Target: bacterial UDP-N-acetylglucosamine pyrophosphorylase

Target sequence: MYDNLKCKTLFNLDETIAKDIFNDVTFPWEVLPKIKDFIIELGKTLSLEEYSHPQEDIWIAKSATIAANASINGPCIIGKKTEVRPGAFIRGNAIVGEYCVVGNSTELKNVILFNNVQVPHYNYVGDSILGYKSHMGAGSITSNVKSDKSNVTIRYEGDLIETGLKKMGAILGNYVEVGCNSVMNPGTIIGSNTNVYPLSMIRGYIPKGSIYKKQGDIVEKRAD

Starting nanobody, numbered sequentially along its chain: QVQLQESGGGLVQPGGSLRLSCAASGSISSNTFMGWYRQVPGKERELVATILSDGSTYFADSARGRFTISRGNAKNTVYLQMNNLKPEDTAVYYCWSVPAYNYADETWGQGTQVTVSS

Computed backbone of the complex, before any changes:
């Protein structure tokens, strides 16, 4: 059944302007090929009172703060109150939600960032979906291509799930905290409310409400 | 503070051509978009074409192949050359500008009427 991997389980869909991309899919990686065209569809619905539309495939909220030396390529939507800091590089096919931080030397390509997502320092985020209030610590990255160039699989409780995708980085649930300088292997899925220690190598599925200390050492968070 | 002044609108027969001009007063910073939107009464403004300070141009599908956008020698004037005009091109055309690093600082002209009579 893979219920823990479903969009409805991983995400708070009320915390993204991209909610409708998830209407016809069960699993989140199914939307990755749809992001480019969906940006155009969604962008055309955005109010010019609130969004600037400088190119046919770029919409940027007027309330967003964009550093003068950031590089922003379309297709792209940047949500309200989001900060795009010096040296950020948005390569295209990017939906950035509201109240996000896209930080110094962070690179985005083919992503959905839900609201309040922070990728603040030297992150690479490609072919990935980051849920509400998730955070990637400084220098952490999503690896999105397998070394043998085969299609990405998801390791889940003894199973290998075929995605049909040559490129897929990571999918983070809500309130996920990834420690600094961690590497998420292709097809990483991290359940909501999970914390990952710094310098981690992550592969496969990490259950919700966990602390990932190292490979093979995952514990449940204390109830508070 | 930038101010934008359009000129060149008017009445034209279907299949005709018009050239719109937009002159910017004040300093235009580097890395600035200038361009054109249009508005039919009762509808929202829609993008027509934009040009960035580096000369890169961008067009809406409705303008592709019929319109061109260029900057003048002093780079404070933008032109929209509209060819093969159709009745559905009838609208108020607005010059528009925004620095690519501060999208809240957009500026609009007063608009110039283009009417393509059938």
């Amino acid at each position: 059944m893979y219920d823990n991997l479903k969009c409805k389980t991983l995400f708070n869909l009320d915390e993204t302007i991209a909610k409708d991309i998830f209407n016809d899919v069960t699993f989140p990686w199914e939307v990755l090929p749809k992001i480019k065209d969906f940006i155009i569809e969604l962008g055309k619905t955005l109010s010019l009172e609130e969004y600037s539309h400088p190119q046919e495939d770029i919409w940027i909220a007027k309330s967003a703060t964009i550093a003068a030396n950031a590089s922003i390529n379309g297709p792209c939507i940047i949500g309200k109150k989001t900060e795009v800091r010096p040296g950020a590089f948005i390569r295209g096919n990017a939906i950035v939600g509201e109240y996000c931080v896209v930080g110094n030397s962070t690179e985005l390509k083919n992503v959905i960032l839900f609201n309040n997502v922070q990728v603040p320092h030297y992150n690479y985020v490609g072919d990935s979906i980051l849920g509400y209030k998730s955070h990637m610590g400084a220098g952490s990255i999503t690896s999105n291509v397998k070394s043998d160039k085969s299609n990405v699989t998801i390791r889940y409780e003894g199973d290998l799930i075929e995605t049909g995708l040559k490129k897929m980085g990571a999918i983070l649930g809500n309130y996920v905290e990834v420690g600094c300088n961690s590497v998420m292997n292709p097809g990483t899925i991290i359940g909501s409310n999970t914390n990952v220690y710094p310098l981690s190598m992550i592969r496969g599925y990490i259950p919700k409400g966990s602390i990932y200390k190292k490979q093979g050492d995952i514990v449940e968070k204390r109830a508070d | 503070q930038v101010q934008l002044q359009e000129s060149g609108g008017g009445l034209v027969q279907p299949g005709g051509s018009l050239r719109l001009s937009c002159a910017a007063s004040g300093s235009i910073s580097s890395n600035t978009f200038m361009g054109w939107y249009r508005q039919v009464p009762g509808k929202e403004r829609e993008l027509v074409a934009t040009i960035l300070s580096d000369g890169s141009t961008y067009f809406a599908d409705s303008a592709r192949g019929r319109f061109t956008i260029s900057r003048g020698n002093a780079k404070n004037t933008v032109y929209l050359q509209m060819n093969n005009l159709k009745p559905e091109d009838t609208a108020v055309y607005y010059c528009w500008s925004v620095p690519a690093y501060n999208y809240a600082d957009e500026t609009w002209g007063q608009g110039t009427q283009v009417t393509v009579s059938s």

All structures and outcomes here are computed, so every statement about binding is a prediction, not a measurement.

## Trial 1: positions 96 and 104

What does Trp96Val + Ala104Lys, in the binder's CDR3, do to the starting design, our first baseline?

Result: A large predicted loss. Trp96 lay against target Pro54 and Ala104 against target Lys62, but the variant cannot be placed reliably. Valine may be too small to reach the proline, or the new lysine may repel Lys62.

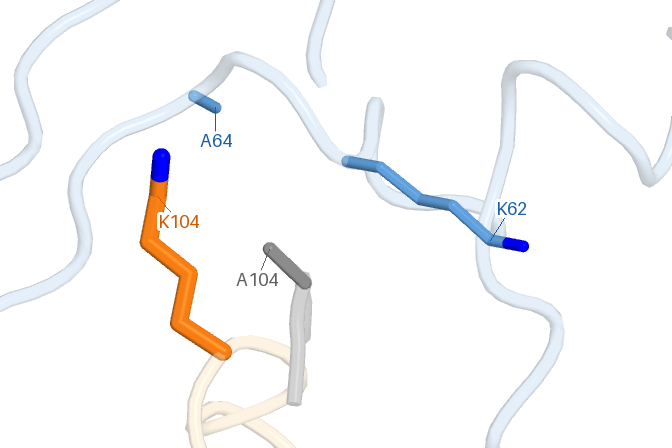
Ala104Lys near target Lys62 and Ala64, with the old side chain gray, the new one orange and target residues blue. Each close-up shows one of several predicted models, with close polar atoms joined by dashes; some don't hold up in repeat predictions, and the text doesn't count them.

## Trial 2: positions 50 and 103

How does the binder fare with Thr50Leu + Tyr103Arg, in CDR2 and CDR3?

Result: Predicted affinity is far lower. Thr50 hydrogen-bonded to the backbone of target Pro54, while Tyr103 rested on target Ser52, Pro54, Ile60 and Ile66. No dependable binding mode remains. Leucine lacks a hydroxyl and arginine brings charge to a largely nonpolar patch, so either could be responsible.

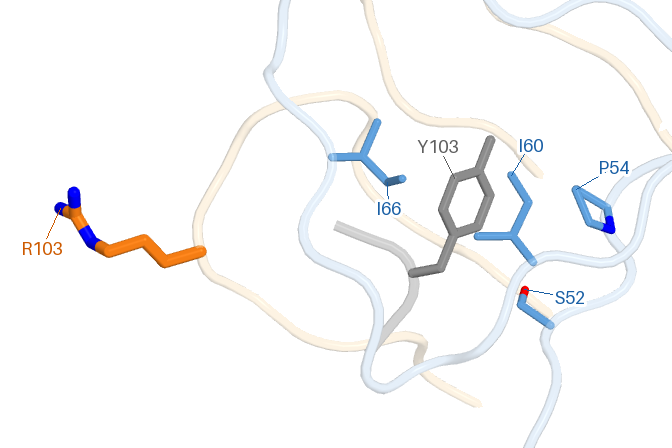
Tyr103Arg laid onto the earlier pose, with target Ser52, Pro54, Ile60 and Ile66.

## Trial 3: positions 31 and 103

What follows from Asn31Met in CDR1 + Tyr103Trp in CDR3?

Result: The modelled interaction gets much weaker, and the binder's placement becomes uncertain. Asn31 only grazed target Ala68, making the well-packed Tyr103 the likelier source of the loss. Tryptophan is also aromatic but may be too bulky here, though its effect is not isolated.

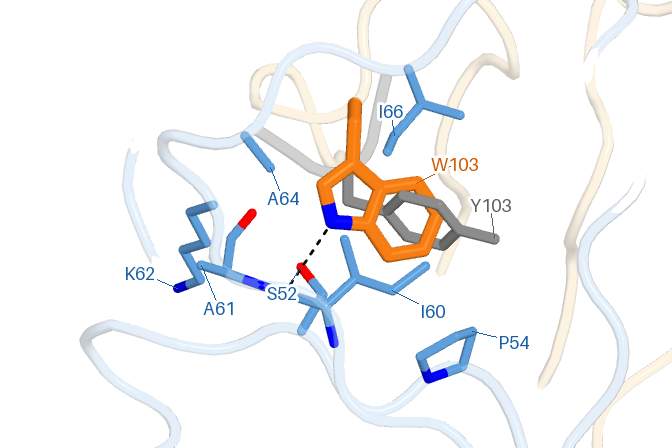
Tyr103Trp among target Ser52, Pro54, Ile60, Lys62 and Ile66.

## Trial 4: position 101

What happens with Tyr101Gly alone, in CDR3?

Result: A predicted gain. The tyrosine leaned on target Ala68, whereas glycine just brushes target Ile66. Binder Asp61 also ends up near the like-charged target Glu56. These contacts do not explain the gain; perhaps glycine lets CDR3 settle more comfortably. Tyr101Gly joins the baseline.

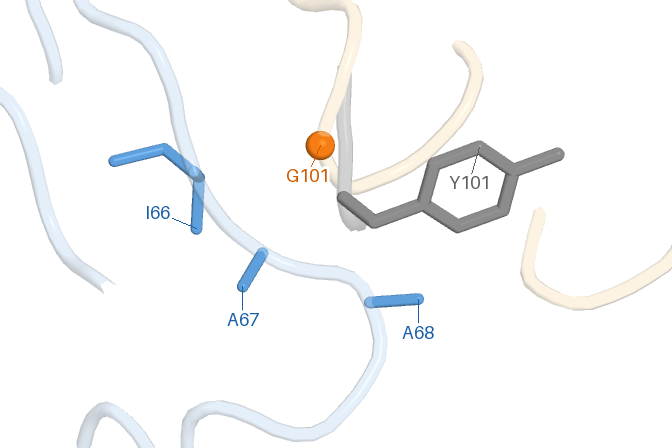
Tyr101Gly beside target Ile66, Ala67 and Ala68.

## Trial 5: positions 100 and 106

How does CDR3 respond to Ala100Ile + Glu106Asp?

Result: Predicted affinity drops sharply. Ile100 reaches target Ala68, where alanine had no lasting contact. The shorter Asp106 keeps the salt bridge to target Lys62 but gives up glutamate's packing against it. Such modest contact changes do not account for so large a drop.

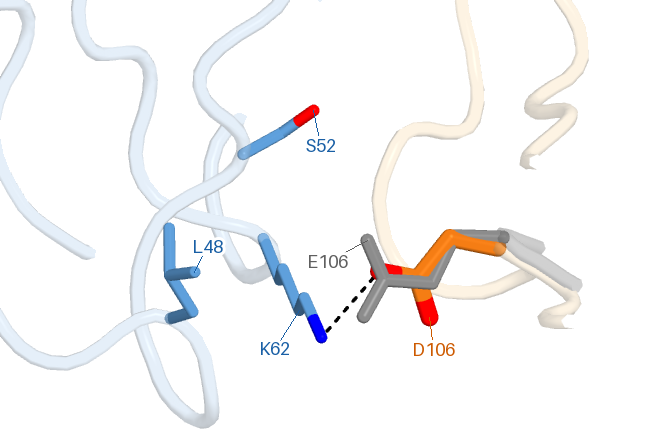
Glu106Asp with target Leu48, Ser52 and Lys62.

## Trial 6: positions 58 and 103

What comes of Tyr58Ile + Tyr103Glu, in CDR2 and CDR3?

Result: The predicted loss is large, with no trustworthy pose. Two rings go at once: Tyr58 from target Gln55, and Tyr103 from the patch around target Ile60 and Ile66. Glutamate probably suits those isoleucines poorly, and branched Ile58 offers no flat face to the glutamine.

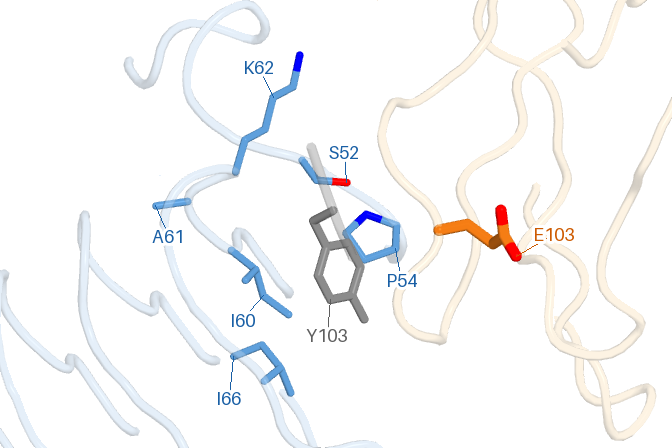
Tyr103Glu laid onto the earlier pose, with target Ser52, Pro54, Ile60 and Ile66.

## Trial 7: positions 50 and 59

What is the effect of Thr50Ala + Phe59Tyr, both in CDR2?

Result: A much weaker modelled interaction, with no settled placement. Phe59 only skimmed target Glu56, and tyrosine keeps its ring. Suspicion therefore falls on Ala50, whose side chain cannot hydrogen-bond to the backbone of target Pro54.

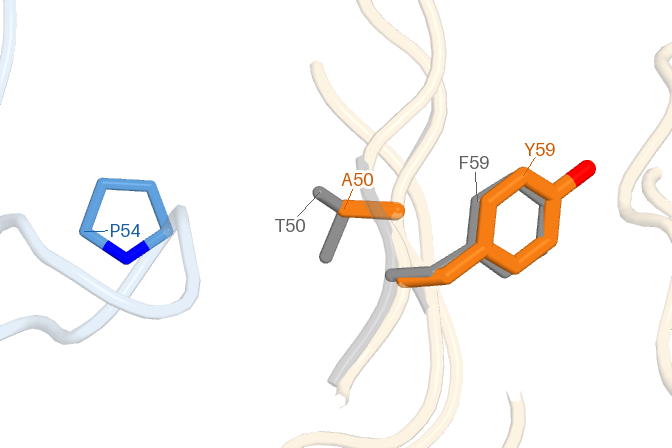
Thr50Ala + Phe59Tyr laid onto the earlier pose, with target Pro54.

## Trial 8: position 50

What does Thr50Arg do by itself?

Result: Predicted affinity falls steeply, and the complex is no longer modelled reliably. This time the loss belongs to position 50 alone. Arginine can donate hydrogen bonds but is far longer than threonine, which suggests that the backbone of target Pro54 needs a compact partner.

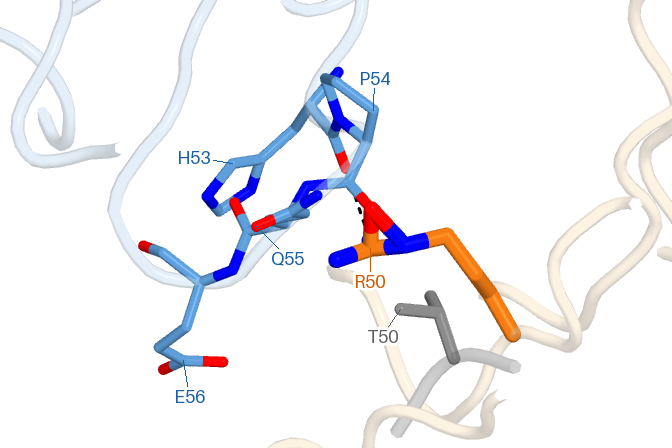
Thr50Arg next to target His53, Pro54, Gln55 and Glu56.

## Trial 9: positions 33 and 100

How does the baseline take Phe33Tyr in CDR1 + Ala100Ile in CDR3?

Result: The modelled interaction gets stronger. Tyr33 keeps phenylalanine's packing on target Pro54 and Gln55 and adds a hydrogen bond to Gln55, presumably through its hydroxyl. Ile100 makes only slight contact with target Ala68. The new bond is a plausible cause, but the edits are not separated, and both carry forward.

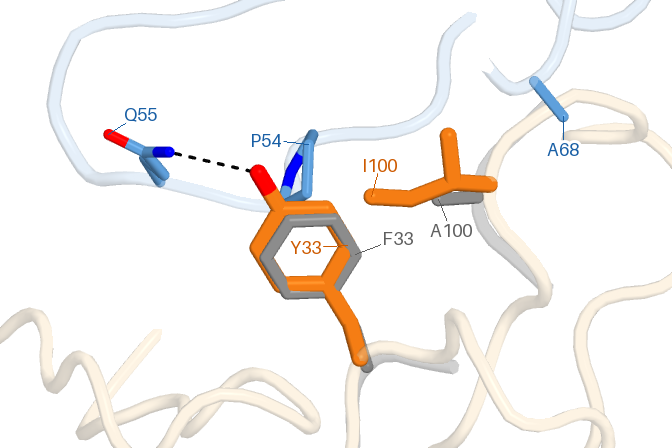
Phe33Tyr + Ala100Ile with target Pro54, Gln55 and Ala68.

## Trial 10: position 33

Where does Tyr33Leu take the design?

Result: To a large predicted loss. Leucine has neither the ring that covered target Pro54 and Gln55 nor the hydroxyl, and no convincing pose emerges. Since phenylalanine also supported the interface, the flat ring appears to matter more than hydrophobicity alone.

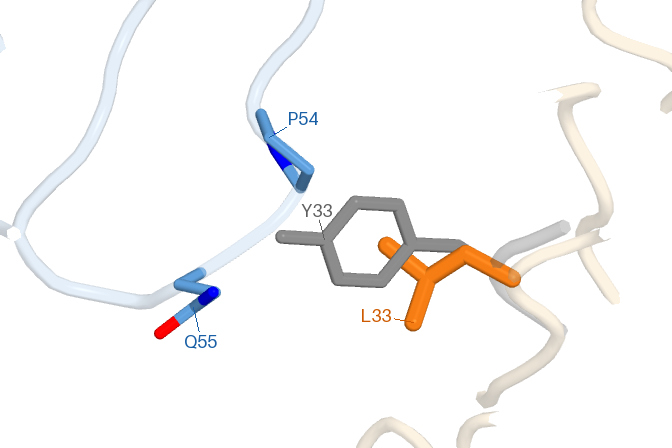
Tyr33Leu beside target Pro54 and Gln55.

## Trial 11: positions 28 and 56

What about Ile28Leu in CDR1 + Ser56Asp in CDR2?

Result: Predicted affinity is essentially unchanged. Neither binder position holds a contact with the target before or after, which probably explains why even an added charge is tolerated. The baseline stays as it is.

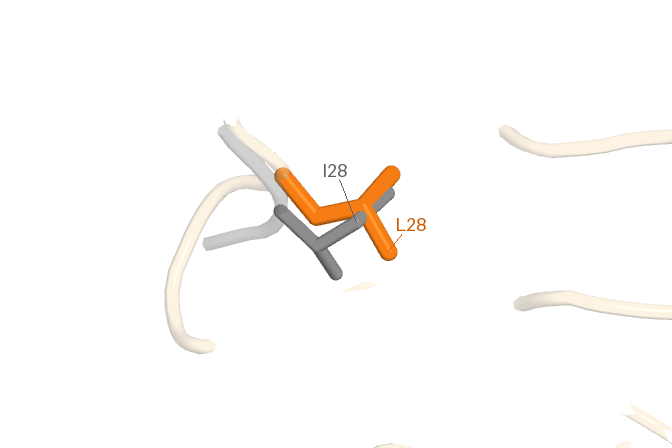
Ile28Leu, with no target residue close enough to draw.

## Trial 12: position 28

What does Ile28Leu do without a partner edit?

Result: The modelled interaction holds level. One nonpolar side chain replaces another away from the target. Taken with the previous trial, this suggests that Ser56Asp has little effect too. Neither edit is kept.

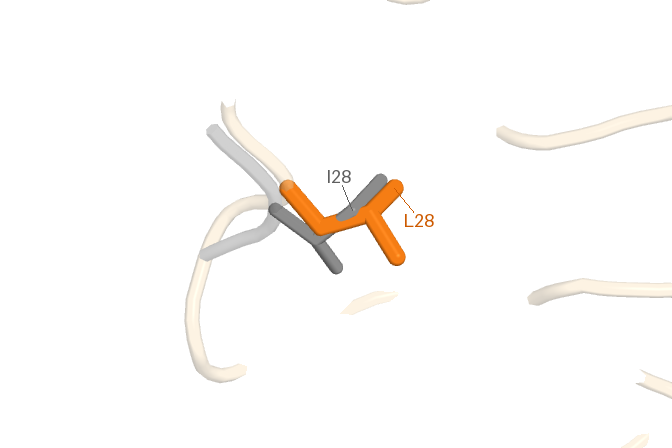
Ile28Leu, again with no target residue within drawing range.

## Trial 13: positions 50 and 59

How does CDR2 fare with Thr50Asp + Phe59Ser?

Result: A heavy predicted loss, leaving the pose in doubt. Aspartate is small and polar, but its charged group cannot donate a hydrogen bond to the backbone of target Pro54 as threonine's hydroxyl can. Removing the Phe59 ring, at the fringe near target Glu56, may also contribute.

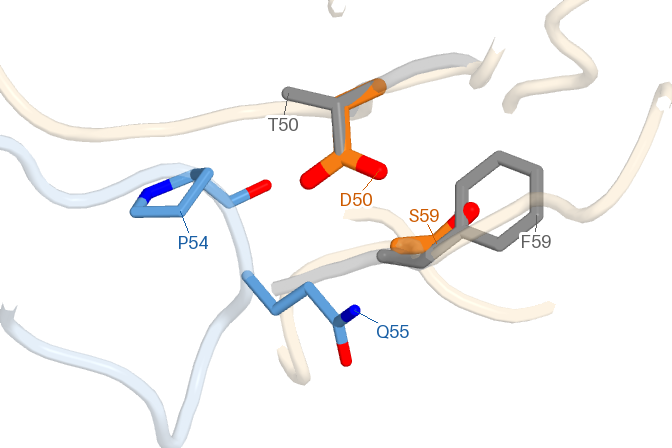
Thr50Asp + Phe59Ser laid onto the earlier pose, with target Pro54 and Gln55.

## Trial 14: positions 101 and 103

What follows from Gly101Tyr + Tyr103His in CDR3?

Result: Predicted affinity is much lower. The restored Tyr101 lies along target Ile66, Ala67 and Ala68 and hydrogen-bonds to the Ala68 backbone. His103 gains a hydrogen bond to target Ser52 and still meets Ser52 and Ile60, but loses Pro54 and Ile66. The smaller, more polar ring may cover this patch poorly, and Trial 4 already favored glycine at 101. New hydrogen bonds do not guarantee a predicted gain.

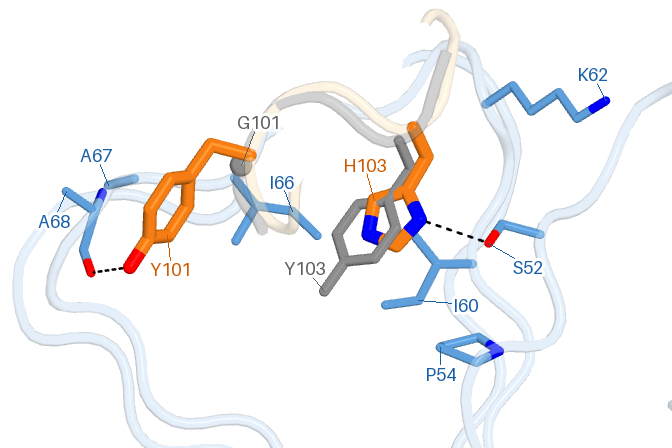
Gly101Tyr + Tyr103His with target Ser52, Pro54, Ile60, Ile66, Ala67 and Ala68.

## Trial 15: positions 33 and 58

What is the outcome of Tyr33Lys + Tyr58His, in CDR1 and CDR2?

Result: The modelled interaction weakens greatly, and the binder finds no clear position. Both tyrosines pressed against target Gln55, with Tyr33 also covering Pro54. Flexible, charged lysine, like leucine before it, lacks the ring that position 33 seems to need. The share due to His58 is unknown.

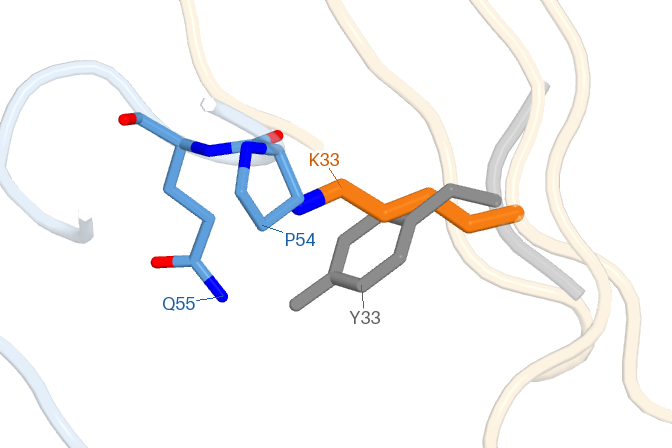
Tyr33Lys laid onto the earlier pose, with target Pro54 and Gln55.

## Trial 16: positions 29 and 106

What does Ser29Pro in CDR1 + Glu106Asp in CDR3 bring?

Result: Predicted affinity is higher, and both edits enter the baseline. Position 29 stays clear of the target, while Asp106 keeps the salt bridge to target Lys62 without glutamate's packing. The contacts offer no explanation, though proline might stiffen CDR1. Both edits from Trial 5 now sit in an improved design, so their effects seem to depend on the surrounding sequence.

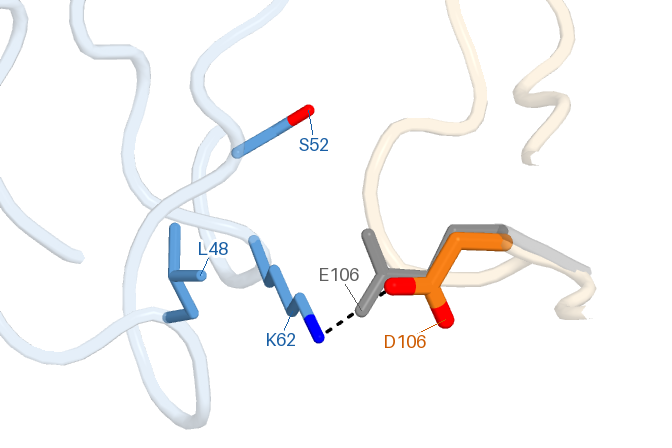
Glu106Asp near target Leu48, Ser52 and Lys62.

## The resulting design

The best design overall carries Ser29Pro + Phe33Tyr + Ala100Ile + Tyr101Gly + Glu106Asp. Its interface is modelled with confidence, and its predicted affinity is far higher than at the start.

Final sequence: QVQLQESGGGLVQPGGSLRLSCAASGSIPSNTYMGWYRQVPGKERELVATILSDGSTYFADSARGRFTISRGNAKNTVYLQMNNLKPEDTAVYYCWSVPIGNYADDTWGQGTQVTVSS

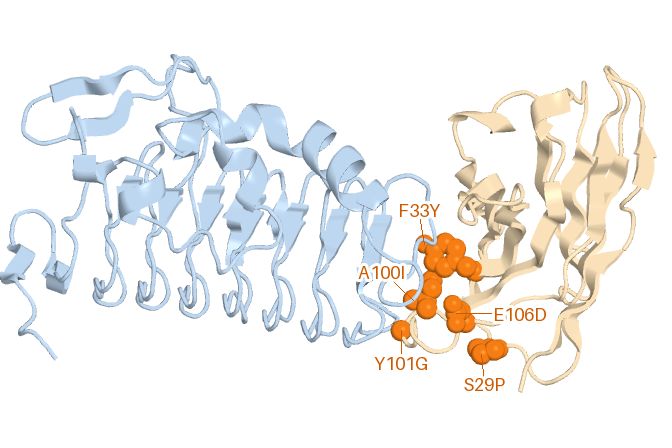
The final complex, with the target pale blue, the binder pale orange and side chains that differ from the start as orange spheres.

## What this target wants

The predictions favor a binder that surrounds the target loop at Pro54 and Gln55. Binder position 33 needs an aromatic ring, with tyrosine adding a hydrogen bond, and position 50 favors threonine's compact hydroxyl beside the Pro54 backbone. Trp96 and Tyr58 supply further rings, although both were changed only alongside other edits. Framework Tyr37 and Leu47, never varied, meet target His53 and nearby residues.

In CDR3, the predictions favor Tyr103 over target Ser52, Ile60 and Ile66, glycine at 101, and small Ala104 with an acidic residue at 106 facing target Lys62.

They argue against leucine or lysine at 33 and against replacing Thr50 or Tyr103: every variant that did so showed a large predicted loss, though most carried a second edit. A positive charge beside target Lys62 is also suspect. Binder positions 28 and 56 appear tolerant, with little to gain from the substitutions tried.